The binder covers a patch of strands and adjoining loops on a T9SS type A sorting domain-containing protein from an Ignavibacteria bacterium. This surface mixes hydrophobic and aromatic side chains with a few charged ones.

Target sequence: MIGTPDNFSLTQNYPNPFNPSTKISYSIPSEGKVSLSIFDMTGKEVKSLVNSVQTAGYYSVSFDGSSLASGVYYYRVTVTGQNNFVATRKMLLVK

The binder is a nanobody, numbered sequentially along its chain rather than by an antibody scheme.

Starting sequence: QVQLQESGGGLVQAGGSLRLSCAASGRTSSIDIMAWFRQTPGKEREFVAAIDLDYGITLYADSVKGRLTISRGNAKNTVSLQMNVLKPDDTAVYYCAARDAERPPTYTYWGQGTQVTVSS

In silico complex, binder last:
């Protein structure tokens, strides 16, 4: 059984490259306000996947890129609470 | 810190060409995207083109597709913007920008800009 995470994490999306769908996984060790967003190469947010308070746990969120052009995208998680966390990773959409 | 230096701006007649260059120096190891933006007086800065330094994948604004080409330069951490079939509407200050992969996803580093003027 997987218990409560000891640490924050943001892992590489799988599959990557992806077409058109992928999963993004992260973990939070304590309750916080979570924002998970997708950005393009211009720095513009193109999708918000999570924007809510979440309890400690392991999370996996599906992302569908079918409406986006092939290219490089970034996903960033921000957790604000008693402890803060920010991480960004790159993913490649190949249609 | 990272410093960006643009070069290659100038005055050119409509239909002409220019090649802009930008070199990054300083602590450049985490720079993963370099880009060009432009700004005309009284308007907000607009995106022109970007290139991912790892994958070589490019992105262009619709207004410049087919006329402007961003590419990685021969020198490390250098990009260029080949500008063809220039129009008076392309007149602007062109800024080089760079993204630090270890910082928030916005462009952290900016050059001072180089003026491009296209006469009719």
């Amino acid at each position: 059984m997987i218990g409560t995470p000891d640490n924050f994490s943001l892992t590489q999306n799988y599959p990557n490259p992806f077409n058109p769908s992928t999963k993004i996984s992260y973990s939070i060790p304590s309750e916080g306000k979570v924002s998970l967003s997708i950005f393009d190469m211009t720095g513009k947010e193109v999708k918000s996947l999570v924007n809510s308070v979440q309890t400690a746990g392991y999370y996996s969120v599906s992302f569908d890129g079918s409406s986006l052009a092939s290219g490089v995208y970034y996903y960033r998680v921000t957790v604000t609470g008693q402890n803060n966390f920010v991480a960004t990773r790159k993913m490649l959409l190949v249609k | 810190q990272v410093q960006l230096q643009e070069s290659g701006g100038g005055l050119v007649q409509a239909g002409g060409s220019l090649r802009l260059s930008c070199a990054a120096s300083g602590r450049t190891s985490s720079i993963d995207i370099m880009a060009w933006f432009r700004q005309t007086p009284g308007k907000e800065r607009e995106f022109v083109a970007a290139i991912d330094l790892d994958y070589g994948i490019t992105l262009y604004a619709d207004s410049v597709k087919g006329r402007l080409t961003i590419s990685r330069g021969n020198a490390k951490n250098t990009v260029s913007l080949q500008m063809n079939v220039l129009k008076p509407d392309d007149t602007a200050v062109y800024y080089c920008a760079a993204r630090d992969a270890e910082r928030p996803p916005t462009y952290t580093y900016w050059g001072q800009g180089t003026q491009v003027t296209v006469s009719s």

All structures and outcomes here are computed, and none has been checked by experiment. Each variant is made from and compared with the current lead, initially the starting design. Mutations are always in the binder, and target residues are marked as such.

## Position 50

Problem: A50, in CDR2, grazes target M41. What does A50Y do?

Solution: The variant ranks far worse, with no reliable binding mode predicted. There is probably too little room for a tyrosine ring.

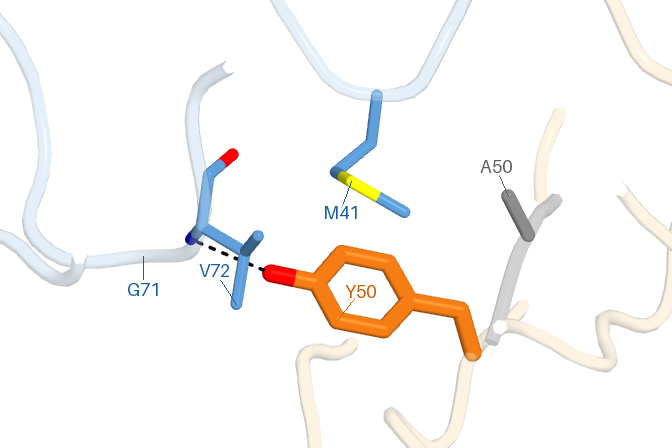
A50Y near target M41, G71 and V72, with the old side chain gray, the new one orange and target residues blue. Here and below, any dashes link polar atoms that lie close in one sampled model; the text follows the consensus of the predictions, so the two can differ.

## Positions 33 and 57

Problem: I33 in CDR1 rests against target M41 and Y74, and I57 in CDR2 against target V72 and L92. How does I33A with I57V fare?

Solution: It ranks better and becomes the current lead. A33 only brushes target Y74, and V57 keeps target V72. Binder D52 now presses against target K90, while binder R99 reaches target M41 and hydrogen-bonds to its backbone. Smaller side chains may let their neighbors settle closer, though neither mutation can be credited alone.

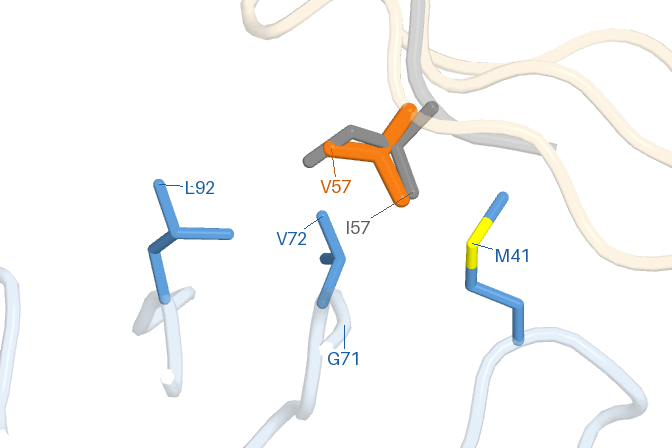
I57V beside target M41, G71, V72 and L92.

## Position 52

Problem: D52, in CDR2, lies against target V72 and K90 and forms a salt bridge with the lysine. What follows from D52Y?

Solution: The prediction puts it far behind and finds no dependable pose. Losing the charge pair and adding bulk are both plausible causes.

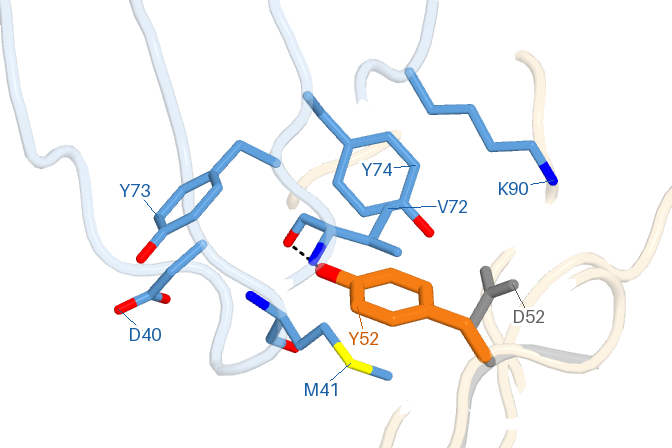
D52Y among target M41, V72, Y74 and K90.

## Position 104

Problem: P104, in CDR3, contacts target Y74 and T88. How does P104I compare?

Solution: It ranks worse. I104 keeps both contacts, and its backbone hydrogen-bonds to target R76, so the contacts do not explain the decline.

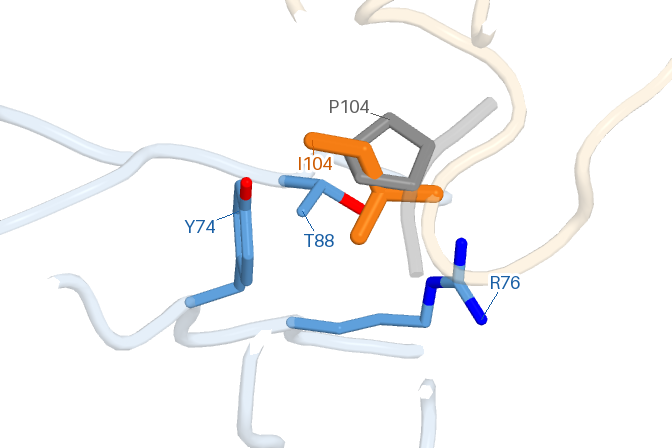
P104I with target Y74, R76 and T88.

## Positions 52 and 55

Problem: D52 pairs with target K90. Its CDR2 neighbor Y55 hydrogen-bonds to target N16 and covers target V72, K90 and L92. What happens with D52I and Y55E?

Solution: This variant comes out far behind, without a trustworthy pose. An acid at 55 apparently cannot make up for losing both the aspartate and the ring, but the two effects cannot be separated.

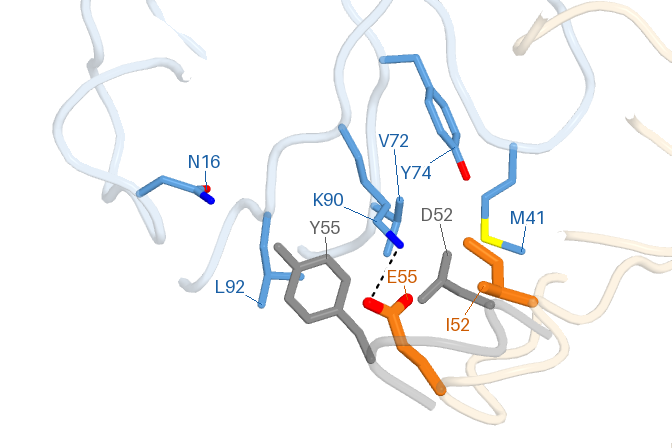
D52I and Y55E near target N16, V72, K90 and L92.

## Position 51

Problem: I51, in CDR2, has only a glancing contact with target M41. Does I51V matter?

Solution: The ranking is essentially unchanged, and the current lead stays. V51 touches the methionine just as lightly, suggesting a marginal role at the interface.

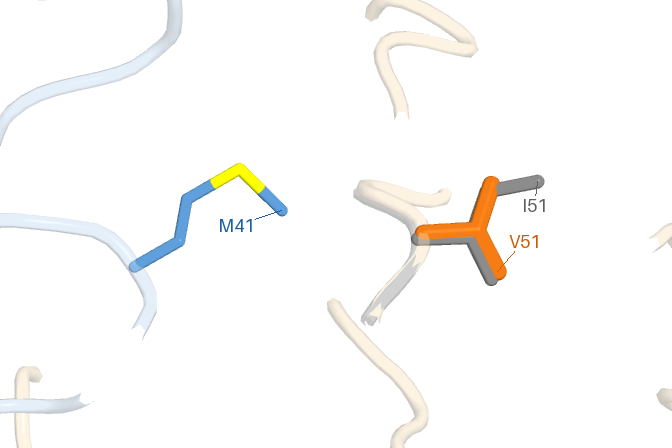
I51V beside target M41.

## Position 99

Problem: R99, in CDR3, lies against target M41 and Y74, hydrogen-bonding to the former's backbone and to the latter. What does R99M do?

Solution: It comes out ahead in the prediction and is carried forward. M99 keeps only a nonpolar contact with target Y74, which now hydrogen-bonds to binder D32. Binder V57 reaches target G71, and binder D52 trades its packing against target K90 for target M41. A neutral side chain may suit this hydrophobic spot because burying a charge can cost more than its hydrogen bonds repay.

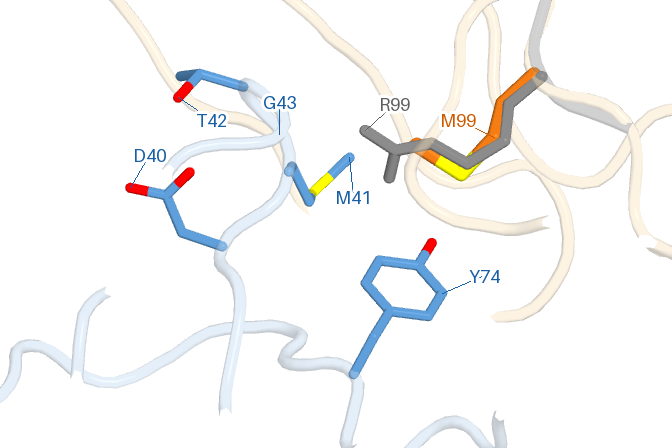
R99M near target M41, T42, G43 and Y74.

## Positions 55 and 57

Problem: Y55 now lies over target K90 and L92, and V57 over target G71 and V72. How does Y55I with V57L rank?

Solution: It ranks worse. L57 keeps the valine's partners, but I55 reaches only target L92, and binder D54 loses its salt bridge to target K90. The ring may help organize the lysine's surroundings, although the leucine could share the blame.

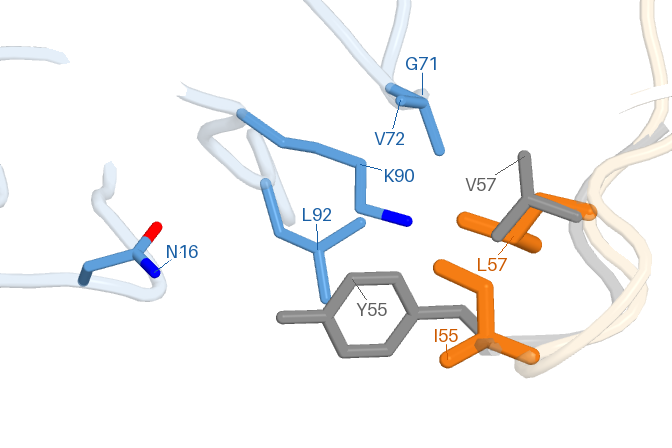
Y55I and V57L with target G71, V72, K90 and L92.

## Position 32

Problem: D32, in CDR1, hydrogen-bonds to target Y74 and forms a salt bridge with target K90. What is the effect of D32Q?

Solution: The variant ranks level with the current lead and is not adopted. Q32 merely skims both residues. Binder D52 and D54 remain near the lysine, which may make a third acid dispensable.

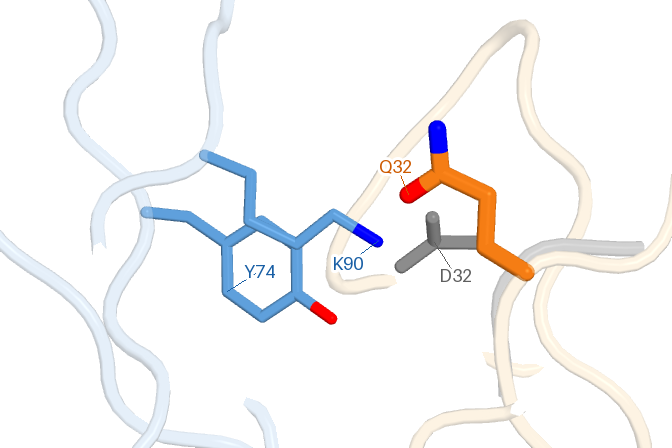
D32Q beside target Y74 and K90.

## Position 103

Problem: R103, in CDR3, has no consistent contact with the target. What does R103Y change?

Solution: The ranking hardly moves, so the arginine stays. Y103 finds no lasting partner either, as expected if this side chain faces solvent.

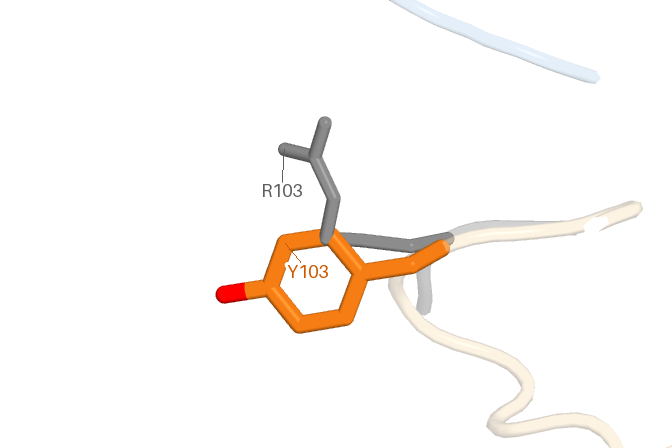
R103Y, with no target residue close enough to be drawn.

## Positions 103 and 105

Problem: R103 lacks a regular partner, while P105 sits against target F39, G43 and Y74. How do R103Q and P105Y fare together?

Solution: They come out behind. Q103 stays unengaged, and Y105 keeps target F39 but exchanges the other two for target R76 and T88. The backbone hydrogen bond from binder P104 to target R76 disappears. Since position 103 tolerates tyrosine, replacing the compact proline is the likelier cause.

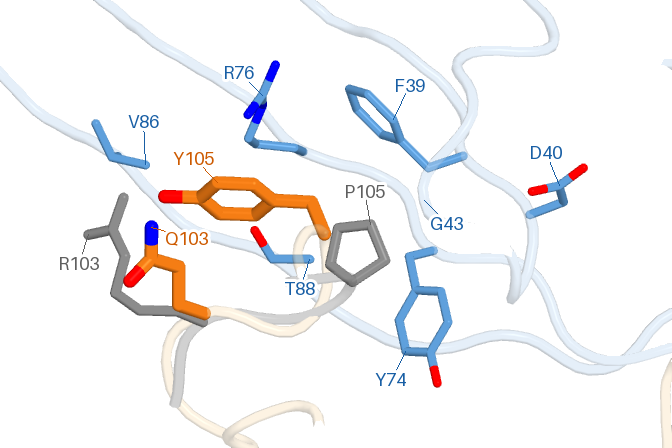
R103Q and P105Y near target F39, G43, Y74, R76 and T88.

## Position 50 again

Problem: A50 still just brushes target M41. What about A50R?

Solution: It ranks far worse. R50 contacts target M41 and hydrogen-bonds to its backbone and to target Y74, but binder F47, D52 and V57 lose contacts with target T42, M41 and G71, respectively. As with tyrosine, a large side chain seems to crowd the interface.

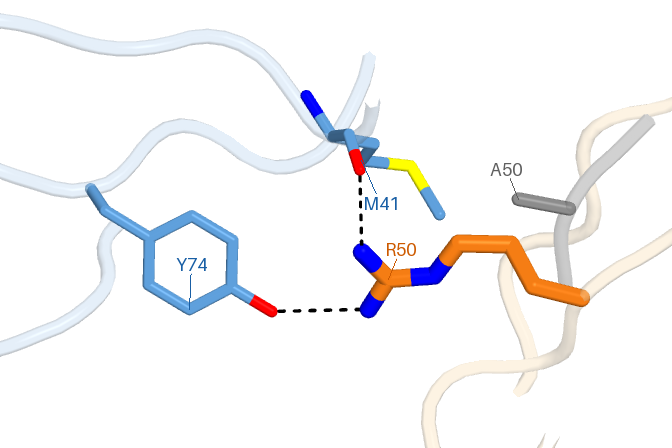
A50R with target M41 and Y74.

## Position 104 again

Problem: P104 touches target Y74 and T88, and its backbone hydrogen-bonds to target R76. How does P104K compare?

Solution: It ranks better and takes over as the current lead. K104 itself only grazes target R76. Elsewhere, binder D52 replaces D32 in hydrogen-bonding to target Y74, and binder Y55 bonds to target N16. The benefit may be indirect, but simply removing proline cannot explain it, since isoleucine ranks worse here.

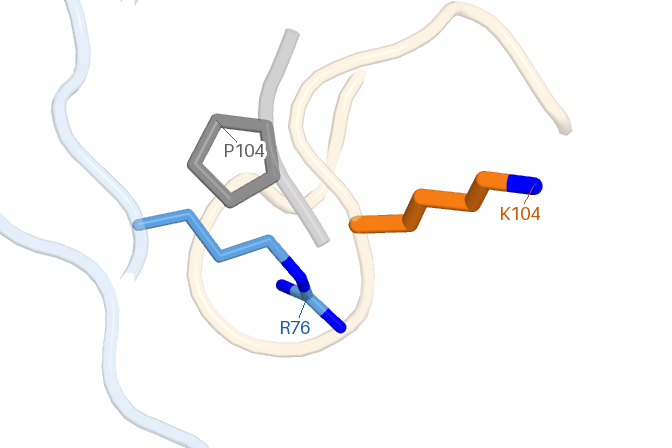
P104K near target R76, with the old binder laid onto the new pose.

## Positions 59 and 108

Problem: L59 in CDR2 leans on target M41, and T108 in CDR3 has no persistent target contact. What do L59R and T108P do?

Solution: The result is about a tie, and neither is kept. R59 contacts target M41 and T42 and forms a salt bridge with target D40, while P108 remains unengaged. Binder Y55 loses its bond to target N16, and binder K104 approaches the like-charged target R76, so gains and losses may cancel.

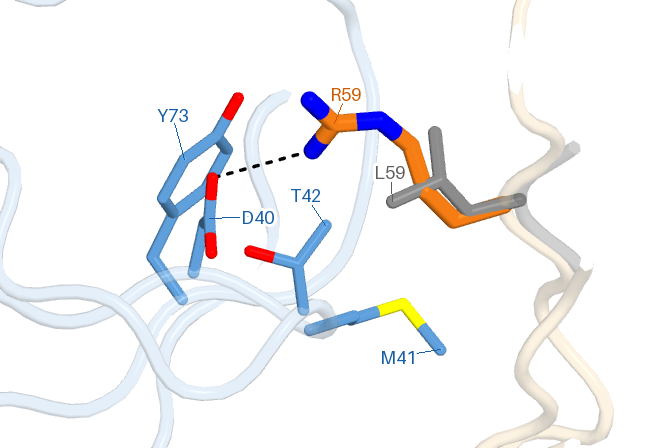
L59R beside target D40, M41 and T42.

## Positions 52 and 107

Problem: D52 engages target V72, Y74 and K90. Y107, in CDR3, hydrogen-bonds to the backbone of target M41 and lies along target T42 and G43. What comes of D52F with Y107L?

Solution: The pair falls far behind, and no convincing complex is predicted. Both new side chains lack the old polar groups, so either could be responsible.

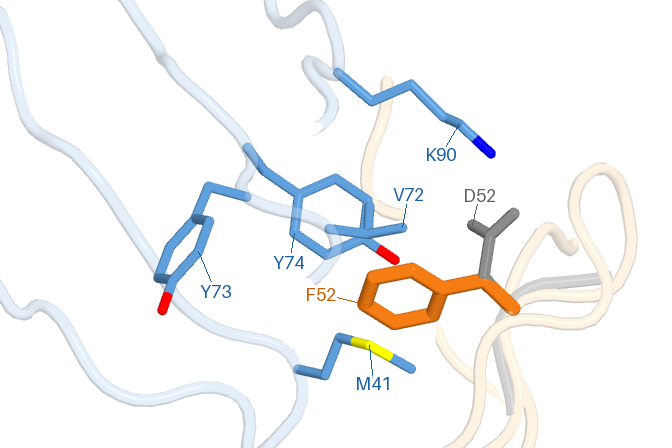
D52F near target M41, V72, Y74 and K90, with the variant laid onto the earlier design's pose.

## Position 51 again

Problem: I51 still skims target M41. How does I51F rank?

Solution: It ranks about the same and is set aside. F51 makes the same faint contact. With smaller and larger residues both tolerated, this side chain probably points away from the target.

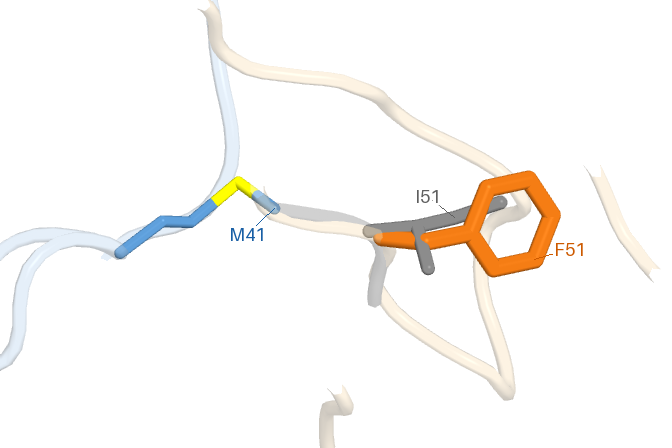
I51F beside target M41.

## Positions 59 and 107

Problem: L59 contacts target M41, and Y107 holds the target loop from M41 to G43. What happens with L59Q and Y107V?

Solution: The variant ranks far worse. Q59 shifts to target G71 and the backbone of target V72, while V107 scarcely reaches target M41. Binder F47 loses target T42, and binder D32 loses its salt bridge. Releasing the loop probably shifts the whole binder, though neither mutation is tested alone.

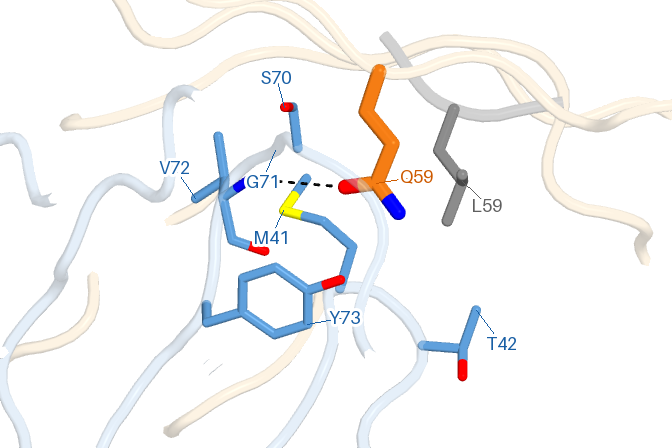
L59Q near target M41, T42, G71 and V72.

## What the target wants

The best design carries I33A, I57V, R99M and P104K. It ranks far better than the start, with a confidently predicted interface.

Final sequence: QVQLQESGGGLVQAGGSLRLSCAASGRTSSIDAMAWFRQTPGKEREFVAAIDLDYGVTLYADSVKGRLTISRGNAKNTVSLQMNVLKPDDTAVYYCAAMDAERKPTYTYWGQGTQVTVSS

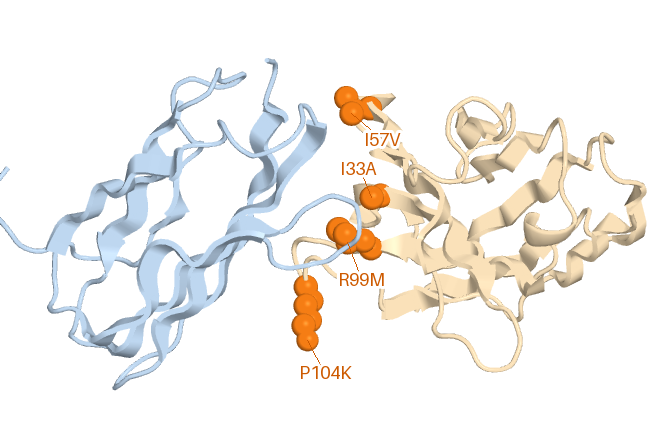
The whole final complex, with the target pale blue, the binder pale orange and side chains that differ from the start as orange spheres.

The predictions favor acids around target K90, supplied by binder D32, D52 and D54. Every variant replacing D52 with a larger, uncharged residue ranks far worse, whereas D32 can become glutamine. Binder Y55 adds an aromatic cover over target V72, K90 and L92.

Around target M41, V72 and Y74, they favor nonpolar side chains that do not crowd the surface: alanine at binder position 50, methionine at 99, and the pair A33 and V57. Binder Y107 and framework F47 hold the target's M41 loop, while P105 fits against target F39, Y74 and R76. Lysine is preferred at binder position 104 for unclear reasons, and positions 51 and 103 appear tolerant.

The predictions argue against bulk at binder position 50 and against losing D52. Evidence from paired mutations also cautions against replacing Y55, P105 or Y107. An added hydrogen bond or salt bridge does not by itself improve the ranking, especially when neighboring contacts are lost.